The target is a BrnT family toxin from Microcystis, and the binder is a nanobody.

Target sequence: MKFDSFEWDESKRCSNIEKHNVDFEEILDLFDTSLYEIPDNRRGYGEKRTIAFGELEKQVYCLVYTLRGKSCRLISARRANERKRKAYYSFLKGR

Starting nanobody: QVQLQESGGGLVQAGGSLRLSCAASGNIFEYNPMGWYRQAPGKEREFVAAIMPGDRTKYADSVKGRFTISRDNAKNTVYLQMNSLKPEDTAVYYCASVFLDYWGQGTQVTVSS

Structure prediction before any mutation:
Amino acid sequence: MKFDSFEWDESKRCSNIEKHNVDFEEILDLFDTSLYEIPDNRRGYGEKRTIAFGELEKQVYCLVYTLRGKSCRLISARRANERKRKAYYSFLKGR
Amino acid sequence: QVQLQESGGGLVQAGGSLRLSCAASGNIFEYNPMGWYRQAPGKEREFVAAIMPGDRTKYADSVKGRFTISRDNAKNTVYLQMNSLKPEDTAVYYCASVFLDYWGQGTQVTVSS
């Protein structure tokens, strides 16, 4: 899916760096890759979140984002743990 | 939010069969790959089987040909049919989302020789 722009809460970007050692600004190229996307329908929000898995430079990432108009709003980003990394290569690369 | 509940575990003789069920409290299976994992005493949790939303499946080598994962979307339930059971299959079996962190509480399977 193509977006016109990216956005985020700056305090969320800082918190994400502290918690996960991932900077939103440094992983935007993931959106130029083939992402595996899972709709986050777990909550009855008026705003829909998407969970996405993708690979950048042999590292698997898990992103959470939402759409604001044609803008992609990043909520969190982290490296996939070993279980999810193995599953990514086993299922998603070979699908 | 989403809760997973396993059932169908128990004690069975080697060579026997069991069918495990995993019911979800919400419509998680439509978009989420689901799987079974197991943990034997003193060992780390290991992958057993998974099923994709498009019904493609994957199995650990140790269970291929003996175990079958399936699902019923209308019942919001995933199954694990376990045939030709061995004592090595003794473990707590967990239902989980493959790419999310939803886990059931587990069901004990004990295979006696």

The site spans a strand surface (Tyr36, Ile38, Pro39, Ile51, Phe53), a helical stretch (Arg83, Lys84, Ala87, Tyr88, Ser90, Phe91) and nearby loops. Nothing here is measured in a lab: structures and outcomes alike are computed. Residues are numbered sequentially along each chain, not by an antibody scheme. Edits are always to the binder, and the current lead begins as the starting nanobody.

## Design 1

Does p.Tyr31Phe/p.Lys58Glu/p.Ser97Thr outperform the current lead at binding? Tyr31 in CDR1 rests on the target's Pro39. Lys58 in CDR2 hydrogen-bonds to target Ser90 and contacts Phe91, while Ser97 in CDR3 grazes target Arg83.

Prediction: No, they perform about alike, and the lead stays. Phe31 and Thr97 keep the old contacts. Glu58 still meets the target's Phe91, now joined by binder Val98, but loses the hydrogen bond. That bond seems dispensable here, unless the changes offset one another.

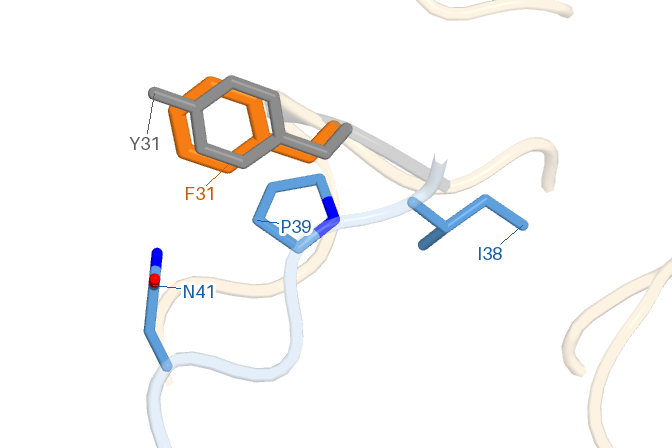
The edit p.Tyr31Phe, old side chain gray and new one orange, with target Ile38, Pro39 and Asn41 in blue. Each close-up shows one of several predicted models, with close polar atoms joined by dashes; the discussion ignores those that don't recur across predictions.

## Design 2

Does binding survive p.Met52Trp/p.Arg56Asn/p.Lys58Asp intact? All three CDR2 residues lie against the target's Phe91. Arg56 also hydrogen-bonds to its backbone, and Lys58 to target Ser90.

Prediction: Yes, and it improves, making this the current lead. Trp52 spans the target's Tyr36, Ser90 and Phe91, while Asn56 and Asp58 only brush the surface. Binder Phe99 gains target Tyr36 but loses Leu92, and binder Ala50 leaves Phe91. The broad indole ring may outweigh the lost hydrogen bonds, though the edits share the credit.

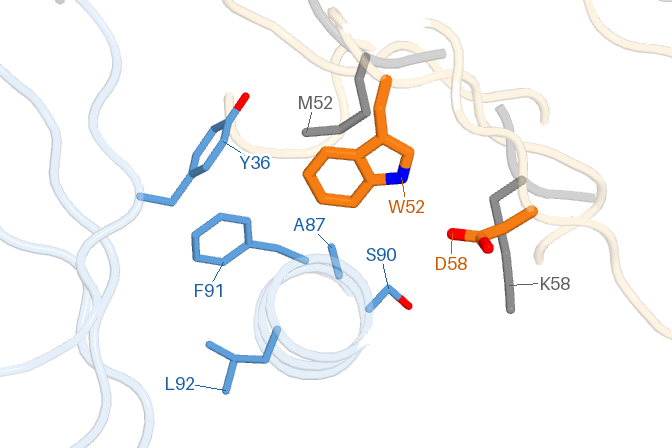
The edits p.Met52Trp/p.Lys58Asp with target Tyr36, Ser90 and Phe91.

## Design 3

p.Asn32Phe/p.Pro53Ile/p.Leu100Ile: keep or toss, binding-wise? All three sit at the margin: Asn32 in CDR1 near the target's Ile38, Pro53 in CDR2 near its Tyr36, and Leu100 in CDR3 near its Ile38 and Ile51.

Prediction: Toss; binding worsens greatly. No reliable complex emerges, so contacts cannot explain why. Losing a rigid proline or adding a bulky ring might reshape the loops.

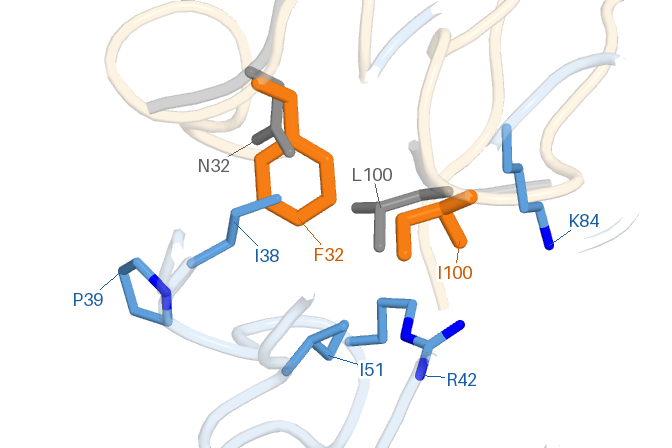
The edits p.Leu100Ile/p.Asn32Phe with target Ile38, Pro39 and Ile51.

## Design 4

What is the expected binding outcome of p.Trp52Met/p.Phe99Trp? Trp52 covers the target's Tyr36, Ser90 and Phe91. Phe99 in CDR3 nestles among its Tyr36, Ile38, Phe53, Lys84 and Ala87.

Prediction: Probably much diminished binding, so the lead stands. Met52 retains only target Ser90. Trp99 keeps the same neighbours, but binder Val98 trades its backbone hydrogen bond to target Arg83 for packing. Lost aromatic coverage at 52 is a plausible cause, and the larger ring at 99 may also shift CDR3.

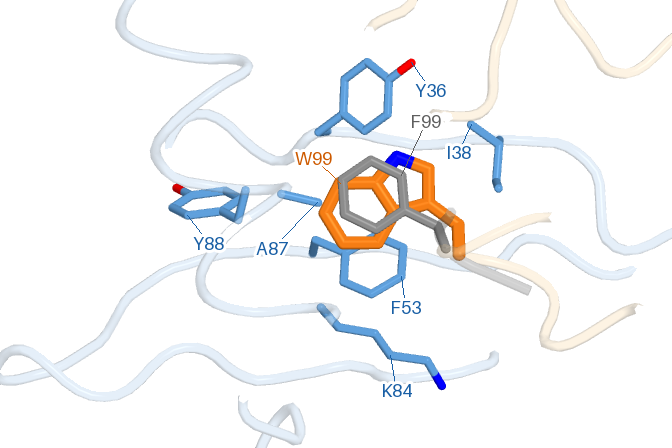
The edit p.Phe99Trp with target Tyr36, Ile38, Phe53 and Ala87.

## Design 5

How would binding shift if the binder took on p.Asp58Gln/p.Ser97Glu/p.Leu100Trp? Asp58 skims the target's Ser90, Ser97 its Arg83, and Leu100 its Ile38 and Ile51.

Prediction: It would likely weaken sharply, and the edits are dropped. The model cannot place the binder with confidence. Glutamate may crowd the base of CDR3, or tryptophan may fit poorly at 100, but neither idea is tested separately.

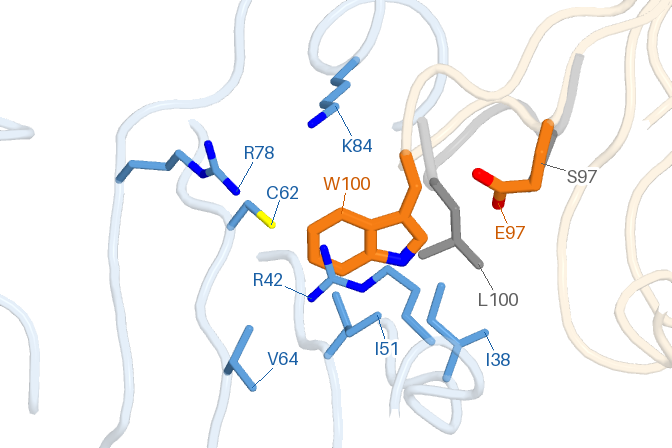
The edits p.Leu100Trp/p.Ser97Glu with target Ile38, Ile51 and Lys84.

## Design 6

Does p.Phe99Leu/p.Asp101Glu outperform the current lead at binding? Phe99 sits between the target's strands and helix, and Asp101 forms salt bridges with target Arg83 and Lys84.

Prediction: No, it falls far short and is set aside. There is no dependable structure to inspect. The edits preserve hydrophobicity and charge, so shape and reach may matter: leucine lacks the flat ring, and glutamate holds its charge farther out.

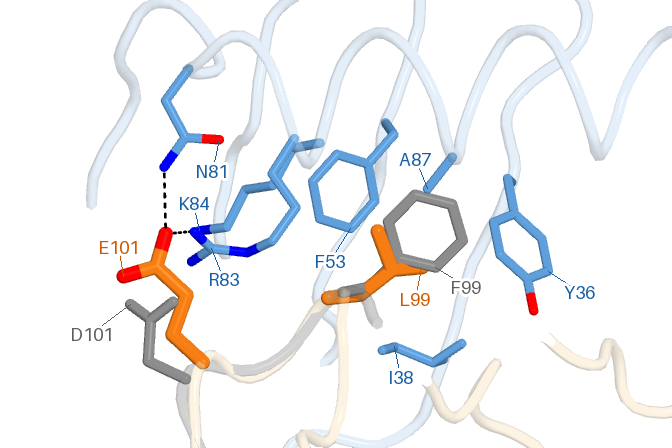
The edits p.Phe99Leu/p.Asp101Glu with target Phe53, Arg83 and Lys84.

## Design 7

Does binding survive p.Pro33Tyr/p.Leu100Tyr intact? Pro33 in CDR1 lies on the target's Tyr36, while Leu100 only just reaches its Ile38 and Ile51.

Prediction: Yes, and it improves greatly, giving a new current lead. Tyr33 rests on the target's Ala87. Tyr100 lies against both isoleucines and hydrogen-bonds to the backbone of target Pro39. Binder Trp52 gains a hydrogen bond to Ser90, while Val98 swaps its bond to Arg83 for packing. Tyrosine plausibly suits position 100 by offering a ring to the nonpolar patch and a polar tip to the backbone, though Tyr33 may contribute too.

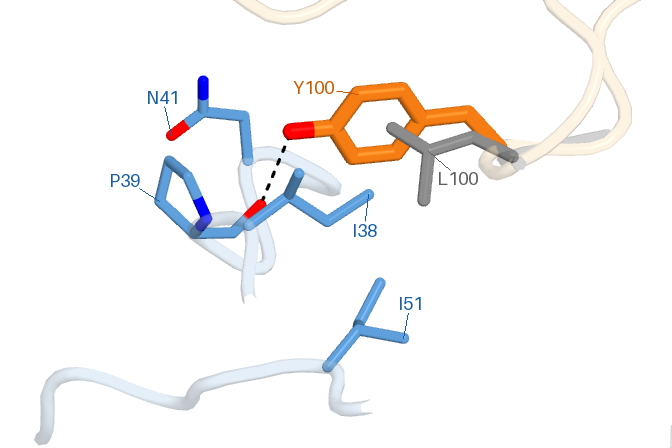
The edit p.Leu100Tyr with target Ile38, Pro39 and Ile51.

## Design 8

p.Tyr31Leu/p.Val98Phe/p.Tyr100Arg: keep or toss, binding-wise? Tyr31 now has no lasting target contact. Val98 leans on the target's Arg83, and Tyr100 engages its Ile38, Pro39 and Ile51.

Prediction: Toss; binding is far worse. No trustworthy arrangement appears. Arginine would bring positive charge to a nonpolar patch near the target's own arginines, and Phe98 might be too bulky.

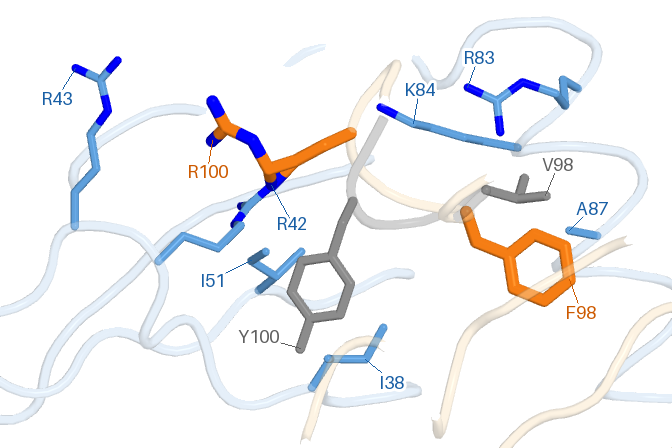
The edits p.Tyr100Arg/p.Val98Phe with target Ile38, Arg42, Ile51 and Arg83.

## Design 9

What is the expected binding outcome of p.Trp52Leu/p.Tyr100Leu? Trp52 contacts the target's Tyr36, Ser90 and Phe91, and Tyr100 its Ile38 and Ile51. Each also makes a hydrogen bond, to Ser90 and Pro39 respectively.

Prediction: Probably greatly diminished binding, leaving the lead in place. Leu52 holds only target Phe91 and Leu100 only Ile38, and both hydrogen bonds vanish. New contacts from binder Asn56 to target Gly94 and binder Tyr102 to target Arg42 do not compensate. Hydrophobicity alone seems insufficient at one or both positions.

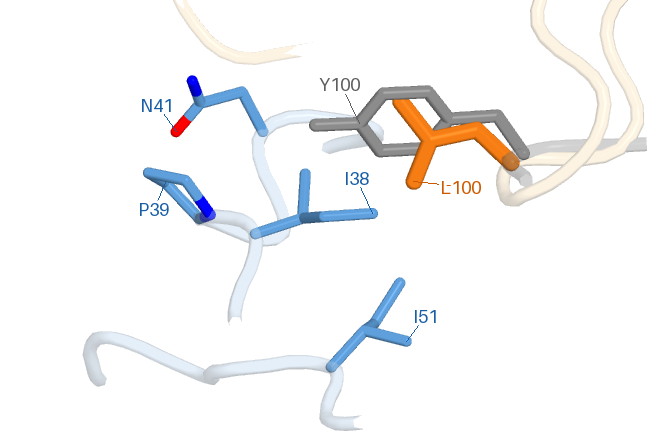
The edit p.Tyr100Leu with target Ile38, Pro39 and Ile51.

## Design 10

How would binding shift with p.Tyr31Gln/p.Tyr33His/p.Tyr100Val? Tyr31 makes no stable contact, Tyr33 sits on the target's Ala87, and Tyr100 bridges its Ile38, Pro39 and Ile51.

Prediction: It would likely weaken a great deal, so nothing carries forward. Gln31 and His33 only graze the target. Val100 keeps target Ile38 but loses Ile51 and the backbone bond, and binder Trp52 loses its bond to Ser90. The smaller side chains probably cannot span the same gaps.

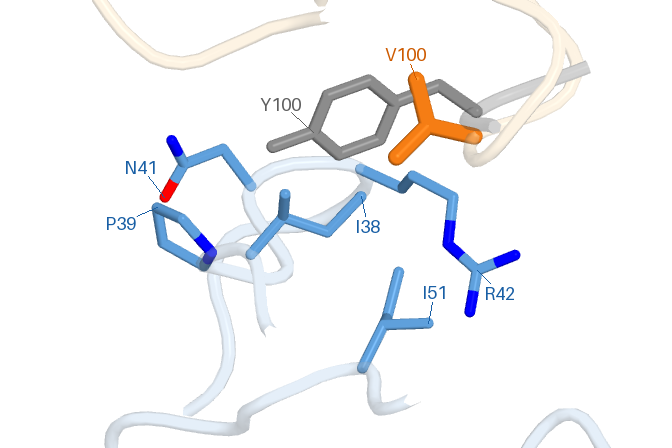
The edit p.Tyr100Val with target Ile38, Pro39 and Ile51.

## Design 11

Does p.Tyr31His/p.Asp58Phe/p.Asp101Thr outperform the current lead at binding? Tyr31 has no regular partner. In this lead, Asp58 hydrogen-bonds to the target's Ser90 and Asp101 pairs with its Lys84.

Prediction: No, it underperforms badly and is discarded. The binder finds no convincing placement. Removing two acidic groups beside a positively charged helix is a possible cause, since threonine cannot form the salt bridge and phenylalanine cannot replace the hydrogen bond.

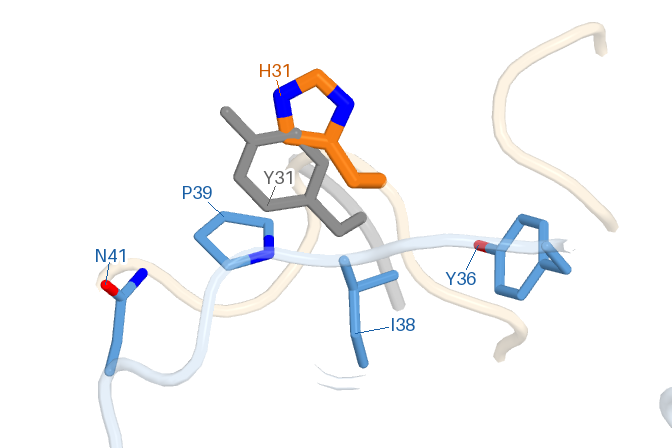
The edit p.Tyr31His with target Tyr36, Ile38 and Pro39.

## Design 12

Does binding survive p.Tyr33Ser/p.Tyr102Phe intact? Tyr33 covers the target's Ala87, and Tyr102 in CDR3 brushes its Arg42.

Prediction: No, it weakens markedly, and the lead is retained. Ser33 makes no lasting contact, although Phe102 settles against target Arg42. Binder Trp52 leaves target Tyr36 and picks up Ala87. Tyr33 may therefore both cover the helix and help position Trp52, though the edit at 102 could also matter.

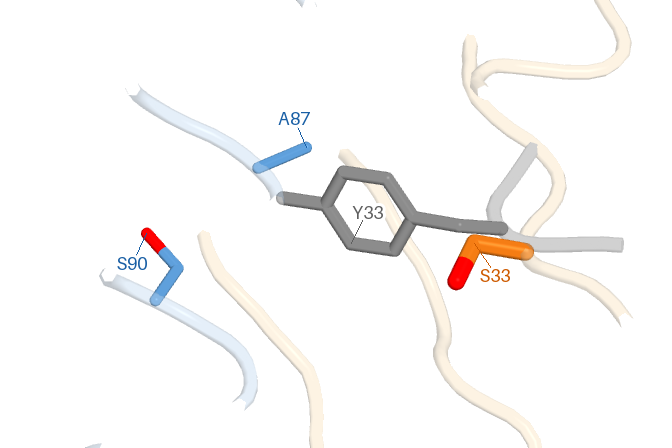
The edit p.Tyr33Ser with target Ala87 and Ser90.

## Design 13

p.Tyr31Phe/p.Val98Ala: keep or toss, binding-wise? Tyr31 lacks a steady partner, while Val98 presses against the target's Arg83.

Prediction: Toss; binding worsens substantially. Phe31 gains a backbone hydrogen bond to target Tyr36, but Ala98 only skims Arg83, Lys84 and Ala87. Binder Trp52 loses Tyr36 and its bond to Ser90. Alanine may be too small to brace CDR3, though p.Tyr31Phe is not cleared by its neutral showing alongside other edits in design 1.

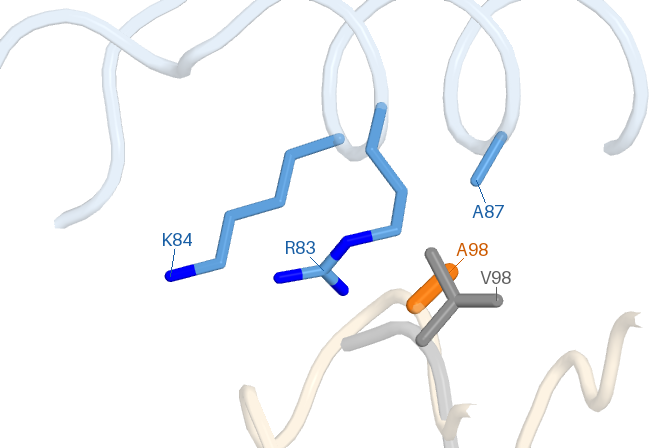
The edit p.Val98Ala with target Arg83, Lys84 and Ala87.

## Design 14

What is the expected binding outcome of p.Tyr33Val/p.Phe99Ile? Tyr33 meets the target's Ala87, and Phe99 lodges among its Tyr36, Phe53, Ala87 and Tyr88.

Prediction: Probably far weaker binding, so the lead holds. Val33 hardly reaches the target. Ile99 contacts the strand residues Tyr36, Ile38, Ile51 and Phe53 but lets go of the helix. Binder Tyr100 gains target Asn41, while Trp52 and Asp58 lose their bonds to Ser90. The two rings likely help tie the binder to the helix.

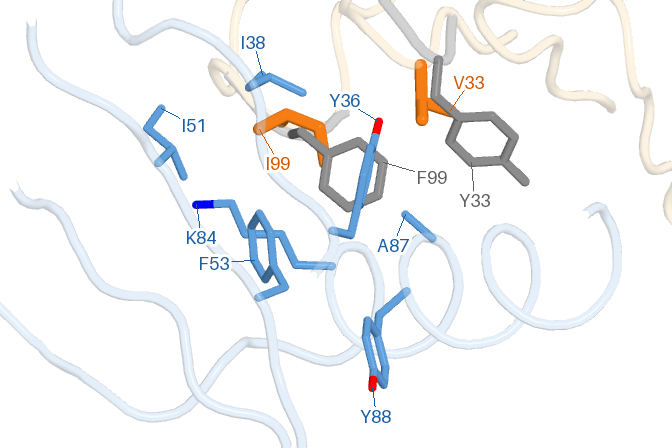
The edits p.Phe99Ile/p.Tyr33Val with target Tyr36, Phe53, Ala87 and Tyr88.

## Design 15

How would binding shift if the binder took on p.Tyr31Glu/p.Val98Gln/p.Tyr102Trp? Tyr31 has no consistent contact, Val98 rests on the target's Arg83, and Tyr102 lightly touches its Arg42.

Prediction: It would likely weaken severely, and the edits are left behind. The modelled complex is too uncertain to show a cause. A longer, polar glutamine may be a poor substitute for compact valine.

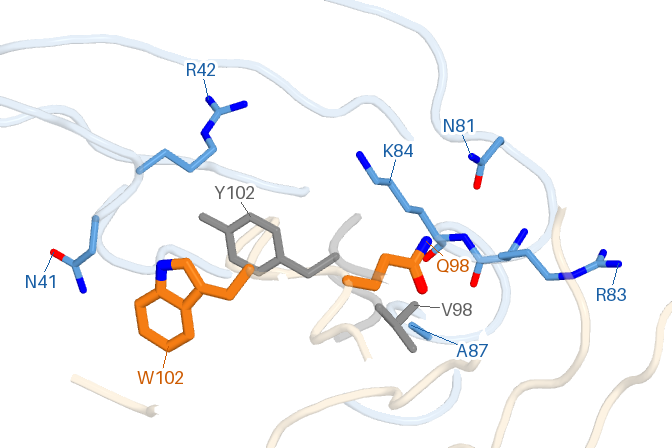
The edits p.Val98Gln/p.Tyr102Trp with target Arg42, Arg83 and Lys84.

## Design 16

Does p.Tyr31Phe/p.Asp58Leu outperform the current lead at binding? Tyr31 has no firm hold on the target, whereas Asp58 hydrogen-bonds to target Ser90.

Prediction: No, it underperforms by a wide margin and is dropped. Phe31 also lacks a partner, and Leu58 merely grazes target Lys86 and Ser90. Binder Trp52 loses Tyr36 and its Ser90 bond, despite gains elsewhere. Leucine probably suits this polar spot poorly, but design 13 shows the same Trp52 losses, so their shared Phe31 may contribute.

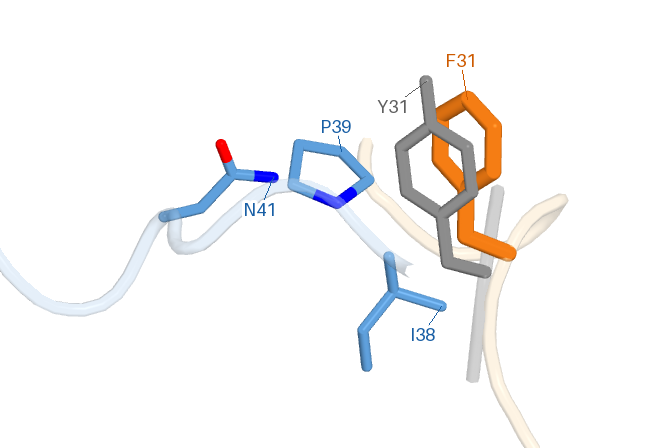
The edit p.Tyr31Phe with target Ile38, Pro39 and Asn41.

## Design 17

Does binding survive p.Tyr33Glu/p.Phe99Val/p.Tyr102Ala intact? Tyr33 and Phe99 share the target's Ala87, with Phe99 also reaching its Tyr36, Phe53 and Tyr88. Tyr102 skims target Arg42.

Prediction: No, it weakens drastically, and the lead is unchanged. No credible bound structure results. Removing three rings probably strips away packing, and glutamate is an unlikely partner for a nonpolar alanine.

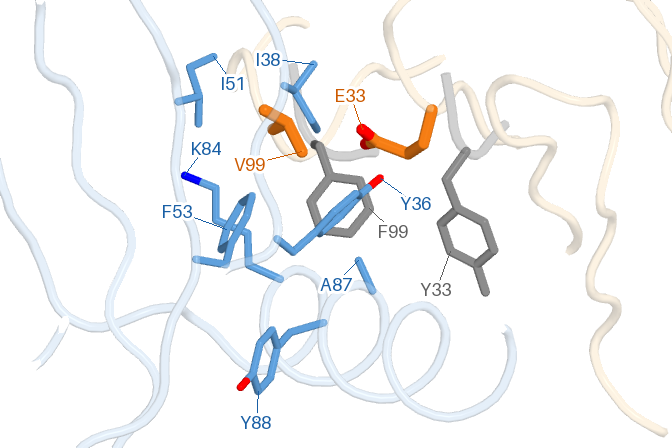
The edits p.Phe99Val/p.Tyr33Glu with target Tyr36, Phe53, Ala87 and Tyr88.

## What does this target want?

Design 7 is the best overall, carrying p.Pro33Tyr/p.Met52Trp/p.Arg56Asn/p.Lys58Asp/p.Leu100Tyr. It is predicted to bind far better than the start, with a confidently modelled interface.

Final nanobody: QVQLQESGGGLVQAGGSLRLSCAASGNIFEYNYMGWYRQAPGKEREFVAAIWPGDNTDYADSVKGRFTISRDNAKNTVYLQMNSLKPEDTAVYYCASVFYDYWGQGTQVTVSS

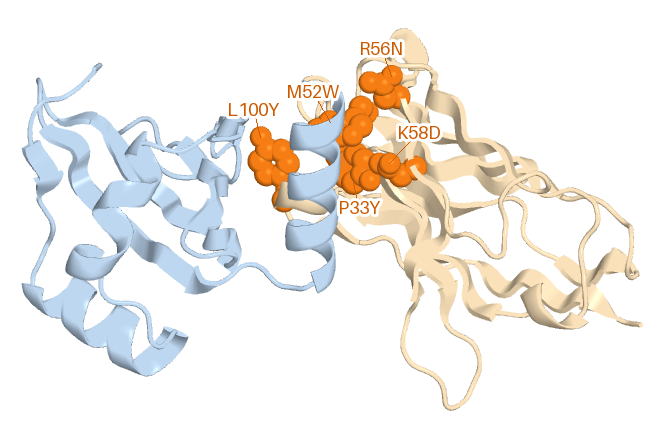
The whole final complex, with the target pale blue, the binder pale orange and side chains that differ from the start as orange spheres.

Every design changes several residues, so preferences at single positions are inferences. The predictions favor an aromatic core: binder Phe99 between the target's strands and helix, Tyr33 over target Ala87, and Trp52 across target Tyr36, Ser90 and Phe91. Binder Tyr100 extends this core over target Ile38 and Ile51. Trp52 and Tyr100 also add hydrogen bonds, to target Ser90 and the Pro39 backbone.

Along the helix, the predictions favor short acidic side chains, with binder Asp58 facing target Ser90 and Asp101 facing target Lys84. The target's Arg83 is flanked by the binder's compact Val98 and its framework residues Tyr37 and Trp103.

They disfavor shrinking the core rings, enlarging Phe99 to tryptophan, replacing Val98 or Asp101, and putting hydrophobic residues at 58. They also favor keeping binder Tyr31: it has no steady contact in the final model, yet every variant of design 7 that replaces it is predicted to bind far worse.